Antibody Fv design against a glutaredoxin domain-containing protein

The target was a glutaredoxin domain-containing protein from Bacillota: MNKVEIYSSDTCGYCQEAKSFFRENNVEYIEHNISKDMEARKELMKKGYMSVPVIVINEEEIVGFNKEKIASALNL

The starting Fv, numbered sequentially along its heavy chain (HC) and light chain (LC), was: VH: QVQLVQSGAEVKKPGASVKVSCKASGYTSTNVLINWMRQAPGQGLEWMGWIDPADGDTTYADKFQGRVTFTLDTSISTAYMELSRLRSDDTAVYYCARFKLFSPEEQYWGQGTLVTVSS VL: DVVMTQSPLSLPVTLGQPASISCRSSQSLQANPDRTLLHWYLQKPGQSPQLLIYLASKRLSGVPDRFSGSGSGTDFTLKISRVEAEDVGVYYCMQDIKFPLTFGQGTKLEIK

Here is the predicted structure of the unmutated complex.
């Protein structure tokens, strides 16, 4: 069972592309929108990142919409 | 125009502490971090950590954990870096820098503060 | 930690000639297809570092077009097409893909 999370923002084009990729492949995900949620922003910064999206798949942290790495982590 | 003005040079003995101030003036924006860096003579730049002016959260580089403290006085738009138990290899120029989250083109650096640690 | 390695560390150049500085990272700095988290700074003598190039290839406003940055993944280059006297100083690459922020060792550019 894959646990998928995405840290996103309101102005992030690649965040929208990543979410579309998840939907197209019937992947359920939890979105943490740092534009609307200060705790999500703090969580992202505590992980050590200054960019979005950051995608977490089964504890693996992937910076940006790296489609090949994301697909591999999901066994797609 | 944002400007960061740091406190003046300091000479300290081993075992002492130093507190460097960094005052922001001019226009300020949201979603920023105040980073602290240092540069030993003839050496490169080393990141010490950041403080988030929004809520005072801090992150310290592992090397400095336990010896450095970042604080804020928001009433005077000033950040502070205090380094304790000084030793001679802490001799360096210390910089504050204000980085905007997700917009690396928006950076403002202080002029630097020389801290000399000698017996 | 992401290790940043610059070469050369010392770069004497004749005025008007080109200069090239290499930076390598121990891991990919590529976040998104158009977002490479690698930045270049110039520290002129007696001054704080000044941002020149951000996101590997984008010139900061006011930086002359004789400066250009290129590269992706782990290998990056800063080029100066014709070196001027005002270009003297130490050049640093820096990554911000993940904390701690890390810098290259620096490349000291001098006029010979």
């Amino acid at each position: 069972m894959n646990k998928v999370e995405i840290y996103s923002s309101d102005t992030c084009g690649y965040c929208q592309e990543a979410k579309s990729f998840f939907r197209e492949n019937n992947v359920e995900y939890i979105e943490h929108n740092i534009s609307k949620d200060m705790e999500a922003r703090k969580e992202l910064m505590k992980k050590g990142y200054m960019s979005v999206p950051v995608i977490v798949i089964n504890e693996e942290e992937i910076v940006g919409f790296n489609k090949e790495k994301i697909a591999s982590a999901l066994n797609l | 125009q944002v400007q960061l003005v740091q406190s003046g040079a300091e000479v300290k003995k081993p075992g002492a502490s130093v507190k460097v101030s960094c005052k922001a003036s001019g226009y300020t924006s949201t979603n920023v971090l105040i980073n602290w860096m240092r540069q030993a003579p003839g050496q490169g730049l080393e990141w010490m950590g950041w403080i988030d002016p929004a809520d005072g959260d801090t992150t310290y580089a592992d090397k400095f954990q336990g010896r450095v403290t970042f604080t804020l006085d928001t009433s005077i738009s000033t950040a502070y870096m205090e380094l304790s138990r000084l030793r001679s290899d802490d001799t360096a120029v210390y910089y504050c820098a204000r980085f905007k989250l997700f917009s690396p083109e928006e950076q403002y650096w202080g002029q630097g503060t020389l801290v000399t640690v000698s017996s | 930690d992401v290790v940043m390695t610059q070469s050369p560390l010392s770069l004497p150049v004749t005025l008007g000639q080109p200069a090239s500085i290499s930076c390598r990272s121990s891991q990919s700095l590529q976040a998104n297809p158009d977002r490479t988290l690698l930045h270049w700074y110039l520290q002129k003598p007696g001054q704080s570092p000044q941002l020149l190039i951000y996101l590997a290839s984008k010139r900061l406003s006011g930086v002359p077009d004789r400066f250009s940055g290129s590269g992706s993944g782990t290998d990056f280059t800063l080029k100066i097409s014709r070196v001027e006297a005002e270009d003297v100083g130490v050049y640093y690459c820096m990554q911000d893909i993940k904390f701690p922020l890390t810098f290259g060792q620096g490349t000291k550019l001098e006029i010979k």

All structures and outcomes below are model predictions that have not been tested by experiment.

The first step, LC N32S with P33V, was computed to be strongly unfavorable against the starting design, which remained the reference. In CDR-L1, Asn32 and Pro33 had both rested against target Tyr14, and Asn32 had hydrogen-bonded to the target backbone at Val52 and Phe65. The variant could not be placed reliably. Serine may have been too short to reach that backbone, although the edits were not separated.

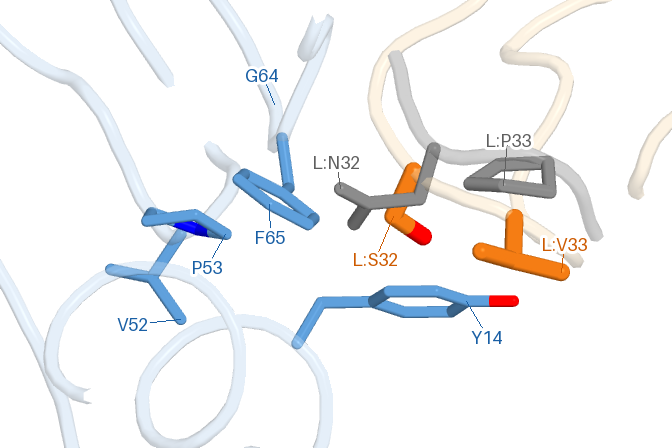
LC N32S and P33V laid onto the reference pose near target Tyr14, Val52 and Phe65, with old side chains gray, new ones orange and target residues blue. Dashes in these pictures mark polar contacts in a single prediction; the description keeps to bonds found in a majority of the models.

Step 2, LC D96E with I97V, gave a poorer predicted binder and was dropped. In CDR-L3, the longer Glu96 lay against target Met50, which aspartate had only grazed, while the smaller Val97 lost isoleucine's contact with target Val63. A carboxylate beside methionine may have been poor compensation for that hydrophobic contact.

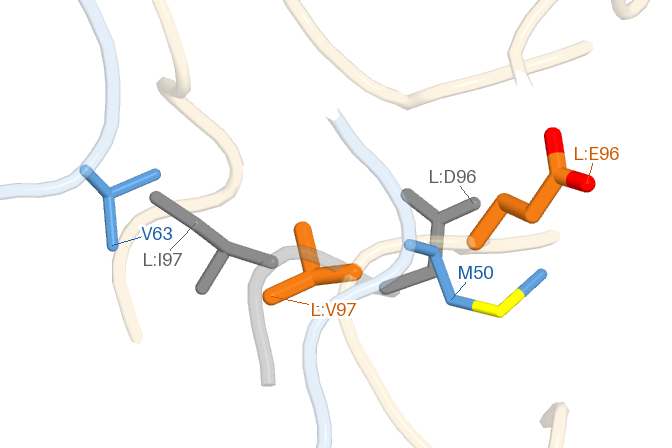
LC D96E and I97V with target Met50 and Val63.

In step 3, LC P33I alone was computed to be strongly unfavorable and was discarded. Proline had contacted target Tyr14, whereas isoleucine yielded no dependable binding geometry. Since both are nonpolar, proline's compact ring or its restraint of the loop probably mattered in this background.

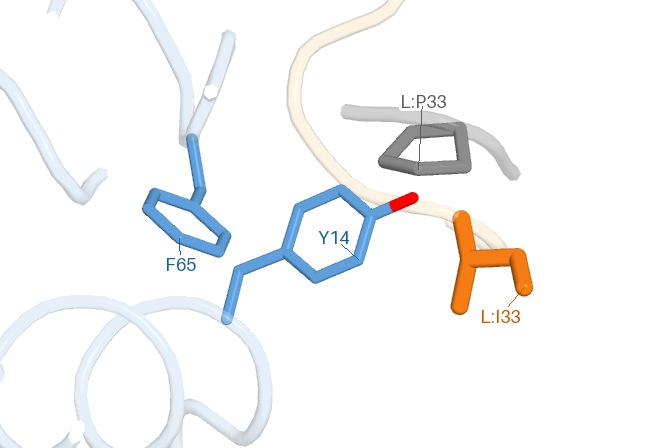
LC P33I with target Tyr14 and Phe65.

Step 4 combined LC P33W and L37Y and produced a much poorer predicted binder, leaving the reference unchanged. Large aromatics replaced the proline beside target Tyr14 and a CDR-L1 leucine that had brushed target Ser51. Crowding was plausible, but the modelled complex was too uncertain to show a cause.

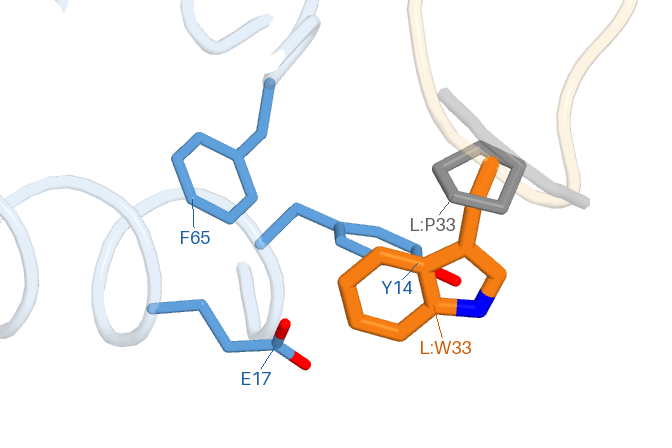
LC P33W laid onto the reference pose near target Tyr14, Glu17 and Phe65.

In step 5, LC A31I with N32D was computed to be favorable and became the reference. Ile31 settled against target Val63, which alanine had hardly reached, while LC Ile97 lost its contact there. Asp32 stayed against target Tyr14 without asparagine's backbone hydrogen bonds, and LC Arg35 now bonded to the backbone of target Val52. Either the added hydrophobic bulk or the rearranged bonding could have supplied the gain.

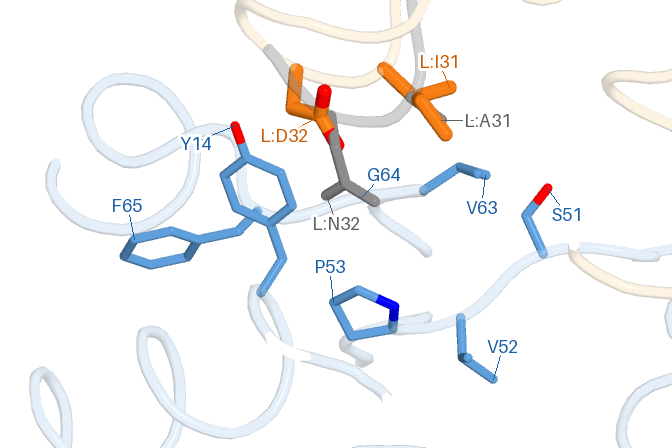
LC A31I and N32D with target Tyr14, Val52, Val63 and Phe65.

Step 6, LC R35Q, made a much poorer predicted binder and was not kept. The hydrogen bond to target Val52 disappeared, and the Fv adopted a different pose in which Gln35 only skimmed target Ser9, Thr11 and Ser35. This suggested that arginine's reach and hydrogen-bond donors helped to orient CDR-L1.

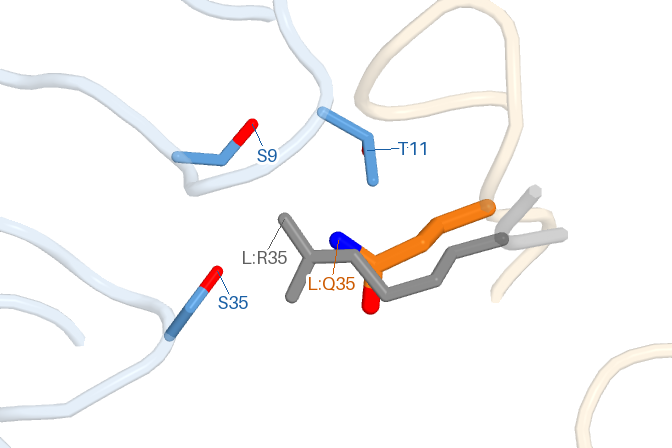
LC R35Q near target Ser9, Thr11 and Ser35, with the reference laid onto the new pose.

LC R35N with K98R, in step 7, was computed to be highly unfavorable and was rejected. Asn35 bonded to target Thr11 instead of Val52, and Arg98 in CDR-L3 met target Met50, whereas lysine had lain along Gly48 and Tyr49. The Fv shifted, gaining salt bridges from HC Asp52 and Asp57 to target Lys42 but losing CDR-H3 contacts with target Met50 and Val52. The new charge pairs apparently could not offset these losses.

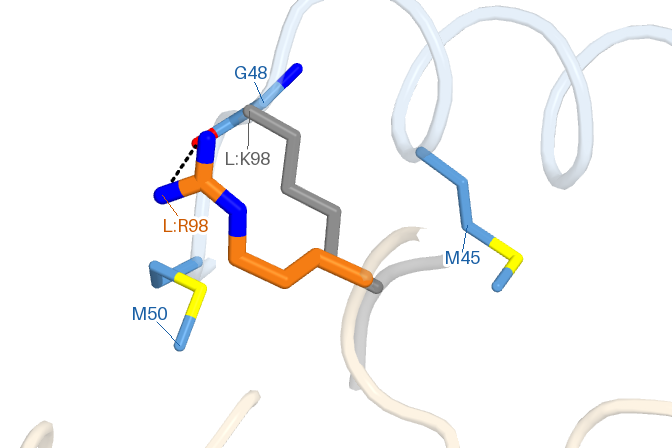
LC K98R near target Met45, Gly48 and Met50, with the reference laid onto the new pose.

Step 8 paired LC D32S with K98N and yielded a far poorer predicted binder, so the reference stood. Asp32 had contacted target Tyr14, and Lys98 target Gly48 and Tyr49. With both side chains shortened, no reliable complex emerged. The result echoed step 1, but serine was never tried alone.

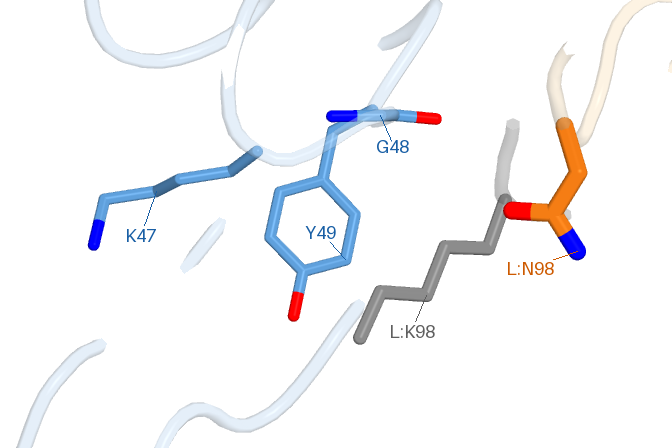
LC K98N with target Lys47, Gly48 and Tyr49.

Step 9, LC D32E, gave a better predicted binder and was carried forward. Glu32 retained the contact with target Tyr14, extended to Gly64 and Phe65, and hydrogen-bonded to the Phe65 backbone. The extra methylene probably brought the carboxylate within easier reach of the backbone amide. Elsewhere, the backbone of HC Val32 gained a hydrogen bond to target Arg41.

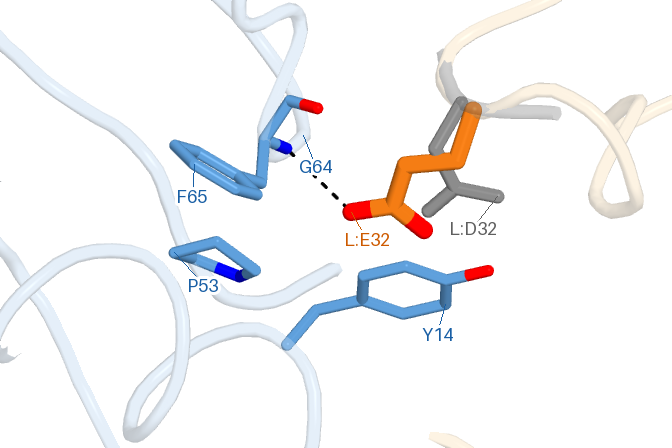
LC D32E with target Tyr14, Gly64 and Phe65.

In step 10, LC I31P with E32D was computed to be strongly unfavorable and was set aside. Pro31 still met target Val63 but lost Gly64, Asp32 no longer lay against target Gly64 and Phe65, and LC Lys98 lost target Gly48. Asp32 did keep the Phe65 hydrogen bond, so reduced packing or proline's backbone constraint was the likelier cause.

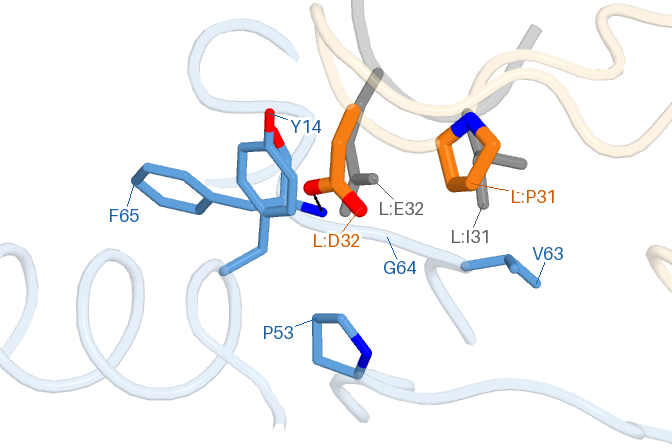
LC I31P and E32D with target Tyr14, Val63, Gly64 and Phe65.

Step 11 introduced HC W50Y and F102L, giving a better predicted binder that became the reference. Tyr50 in CDR-H2 preserved tryptophan's contact with target Met45. Leu102 in CDR-H3 kept target Ile34, Ser51 and Val52 but gave up Met50. HC Leu101 traded target Met50 for Arg41, and LC Pro33 regained contact with target Tyr14. The smaller side chains may have let the loops seat better, though neither edit could be credited individually.

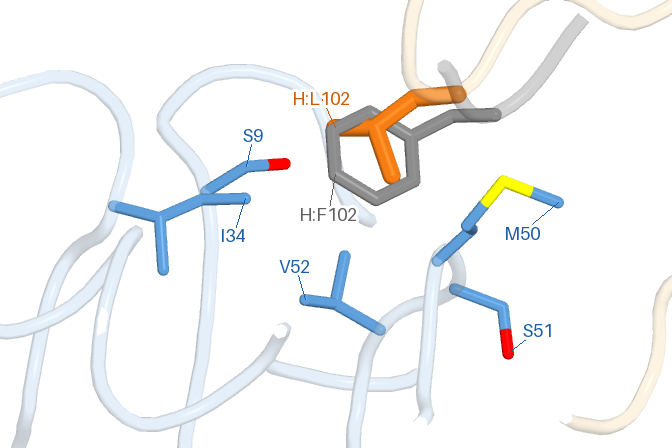
HC F102L with target Ile34, Met50, Ser51 and Val52.

In step 12, LC P33V was computed to be roughly neutral, and proline was retained. Valine made only glancing contact with target Tyr14, so proline's closer packing seemed dispensable here. The contrast with isoleucine in step 3 could have reflected valine's smaller size or the edits adopted since.

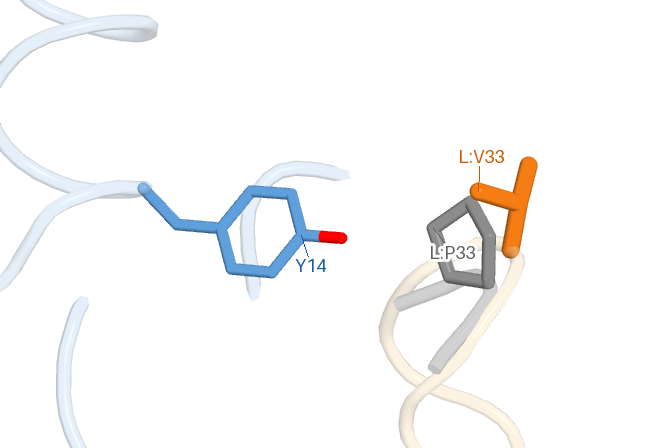
LC P33V with target Tyr14.

Step 13, HC L102N, gave a comparable predicted binder, and the reference kept leucine. Asn102 lost target Ile34, stayed against Ser51 and Val52, and formed hydrogen bonds to the target backbone, through its side chain to Val52 and its main chain to Met50. HC Phe99 and Leu101 also picked up target Met50, and HC Asp52 target Met45. These gains appeared to balance the lost hydrophobic contact.

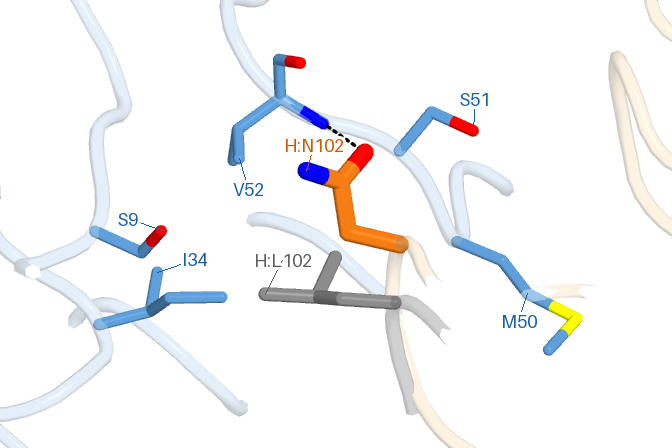
HC L102N with target Ile34, Met50, Ser51 and Val52.

LC R35M with L37N, in step 14, was computed to be highly unfavorable and was not adopted. Methionine, which lacks arginine's donors, lost the bond to target Val52 and found no stable partner. Asn37 gained a hydrogen bond to target Ser51, and some packing was added elsewhere. As in steps 6 and 7, removing Arg35 was the probable cost.

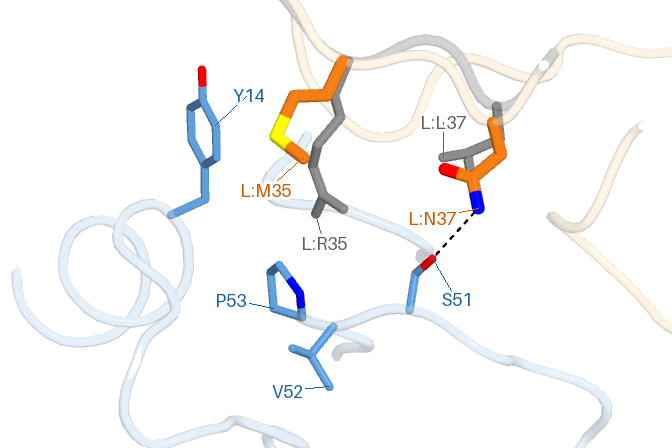
LC R35M and L37N with target Tyr14, Ser51 and Val52.

Step 15, HC A54L with LC D34G, produced a much poorer predicted binder and was discarded. HC Leu54 reached target Met38, which alanine had only brushed, but LC Gly34 lost aspartate's hydrogen bond and packing with target Tyr14. HC Leu102 also parted from target Ile34, and LC Ile31 and Glu32 from target Gly64. Glycine may have loosened CDR-L1, although a penalty from the leucine could not be excluded.

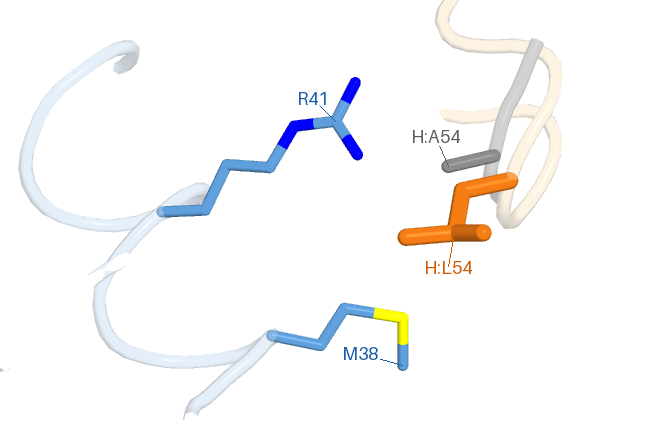
HC A54L with target Met38 and Arg41.

The best design was the reference from step 11, a far better predicted binder than the start, with a confidently modelled interface. It carried LC A31I and N32E and HC W50Y and F102L: VH: QVQLVQSGAEVKKPGASVKVSCKASGYTSTNVLINWMRQAPGQGLEWMGYIDPADGDTTYADKFQGRVTFTLDTSISTAYMELSRLRSDDTAVYYCARFKLLSPEEQYWGQGTLVTVSS VL: DVVMTQSPLSLPVTLGQPASISCRSSQSLQIEPDRTLLHWYLQKPGQSPQLLIYLASKRLSGVPDRFSGSGSGTDFTLKISRVEAEDVGVYYCMQDIKFPLTFGQGTKLEIK

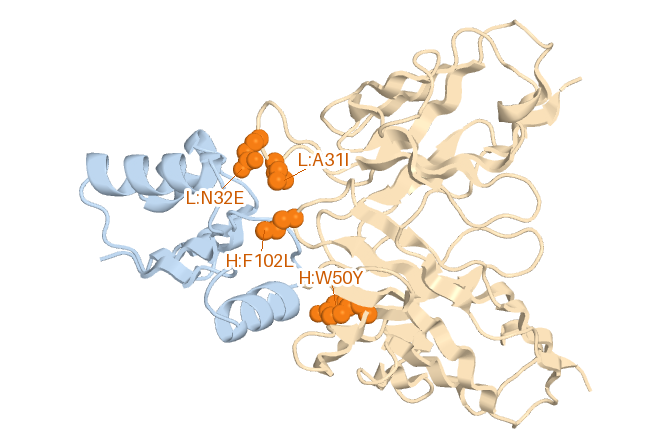
The final complex, with the target pale blue, the binder pale orange and side chains that differ from the start as orange spheres.

Overall, the predictions favored a CDR-L1 that combined packing with hydrogen bonds to the target's exposed backbone. This meant a hydrophobic LC Ile31 against target Val63, a long acidic LC Glu32 reaching target Phe65, LC Asp34 against target Tyr14, and LC Arg35 donating to target Val52. In CDR-L3, Lys98 and Phe99 covered the target loop from Gly48 to Met50. HC Asp52 and Asp55 paired with target Arg41 and Lys42, but were never varied.

The predictions also favored aromatic HC Tyr50 beside target Met45 together with a medium-sized residue at HC 102, where leucine and asparagine performed alike. LC 33 suited proline or, in the improved background, valine. They argued most directly against replacing LC Arg35 and, in the starting background, against isoleucine at LC 33. Variants with LC Pro31, Ser32, Trp33, Gly34 or Val97, or without LC Lys98, were also disfavored, although each carried a second edit that may have shared the cost.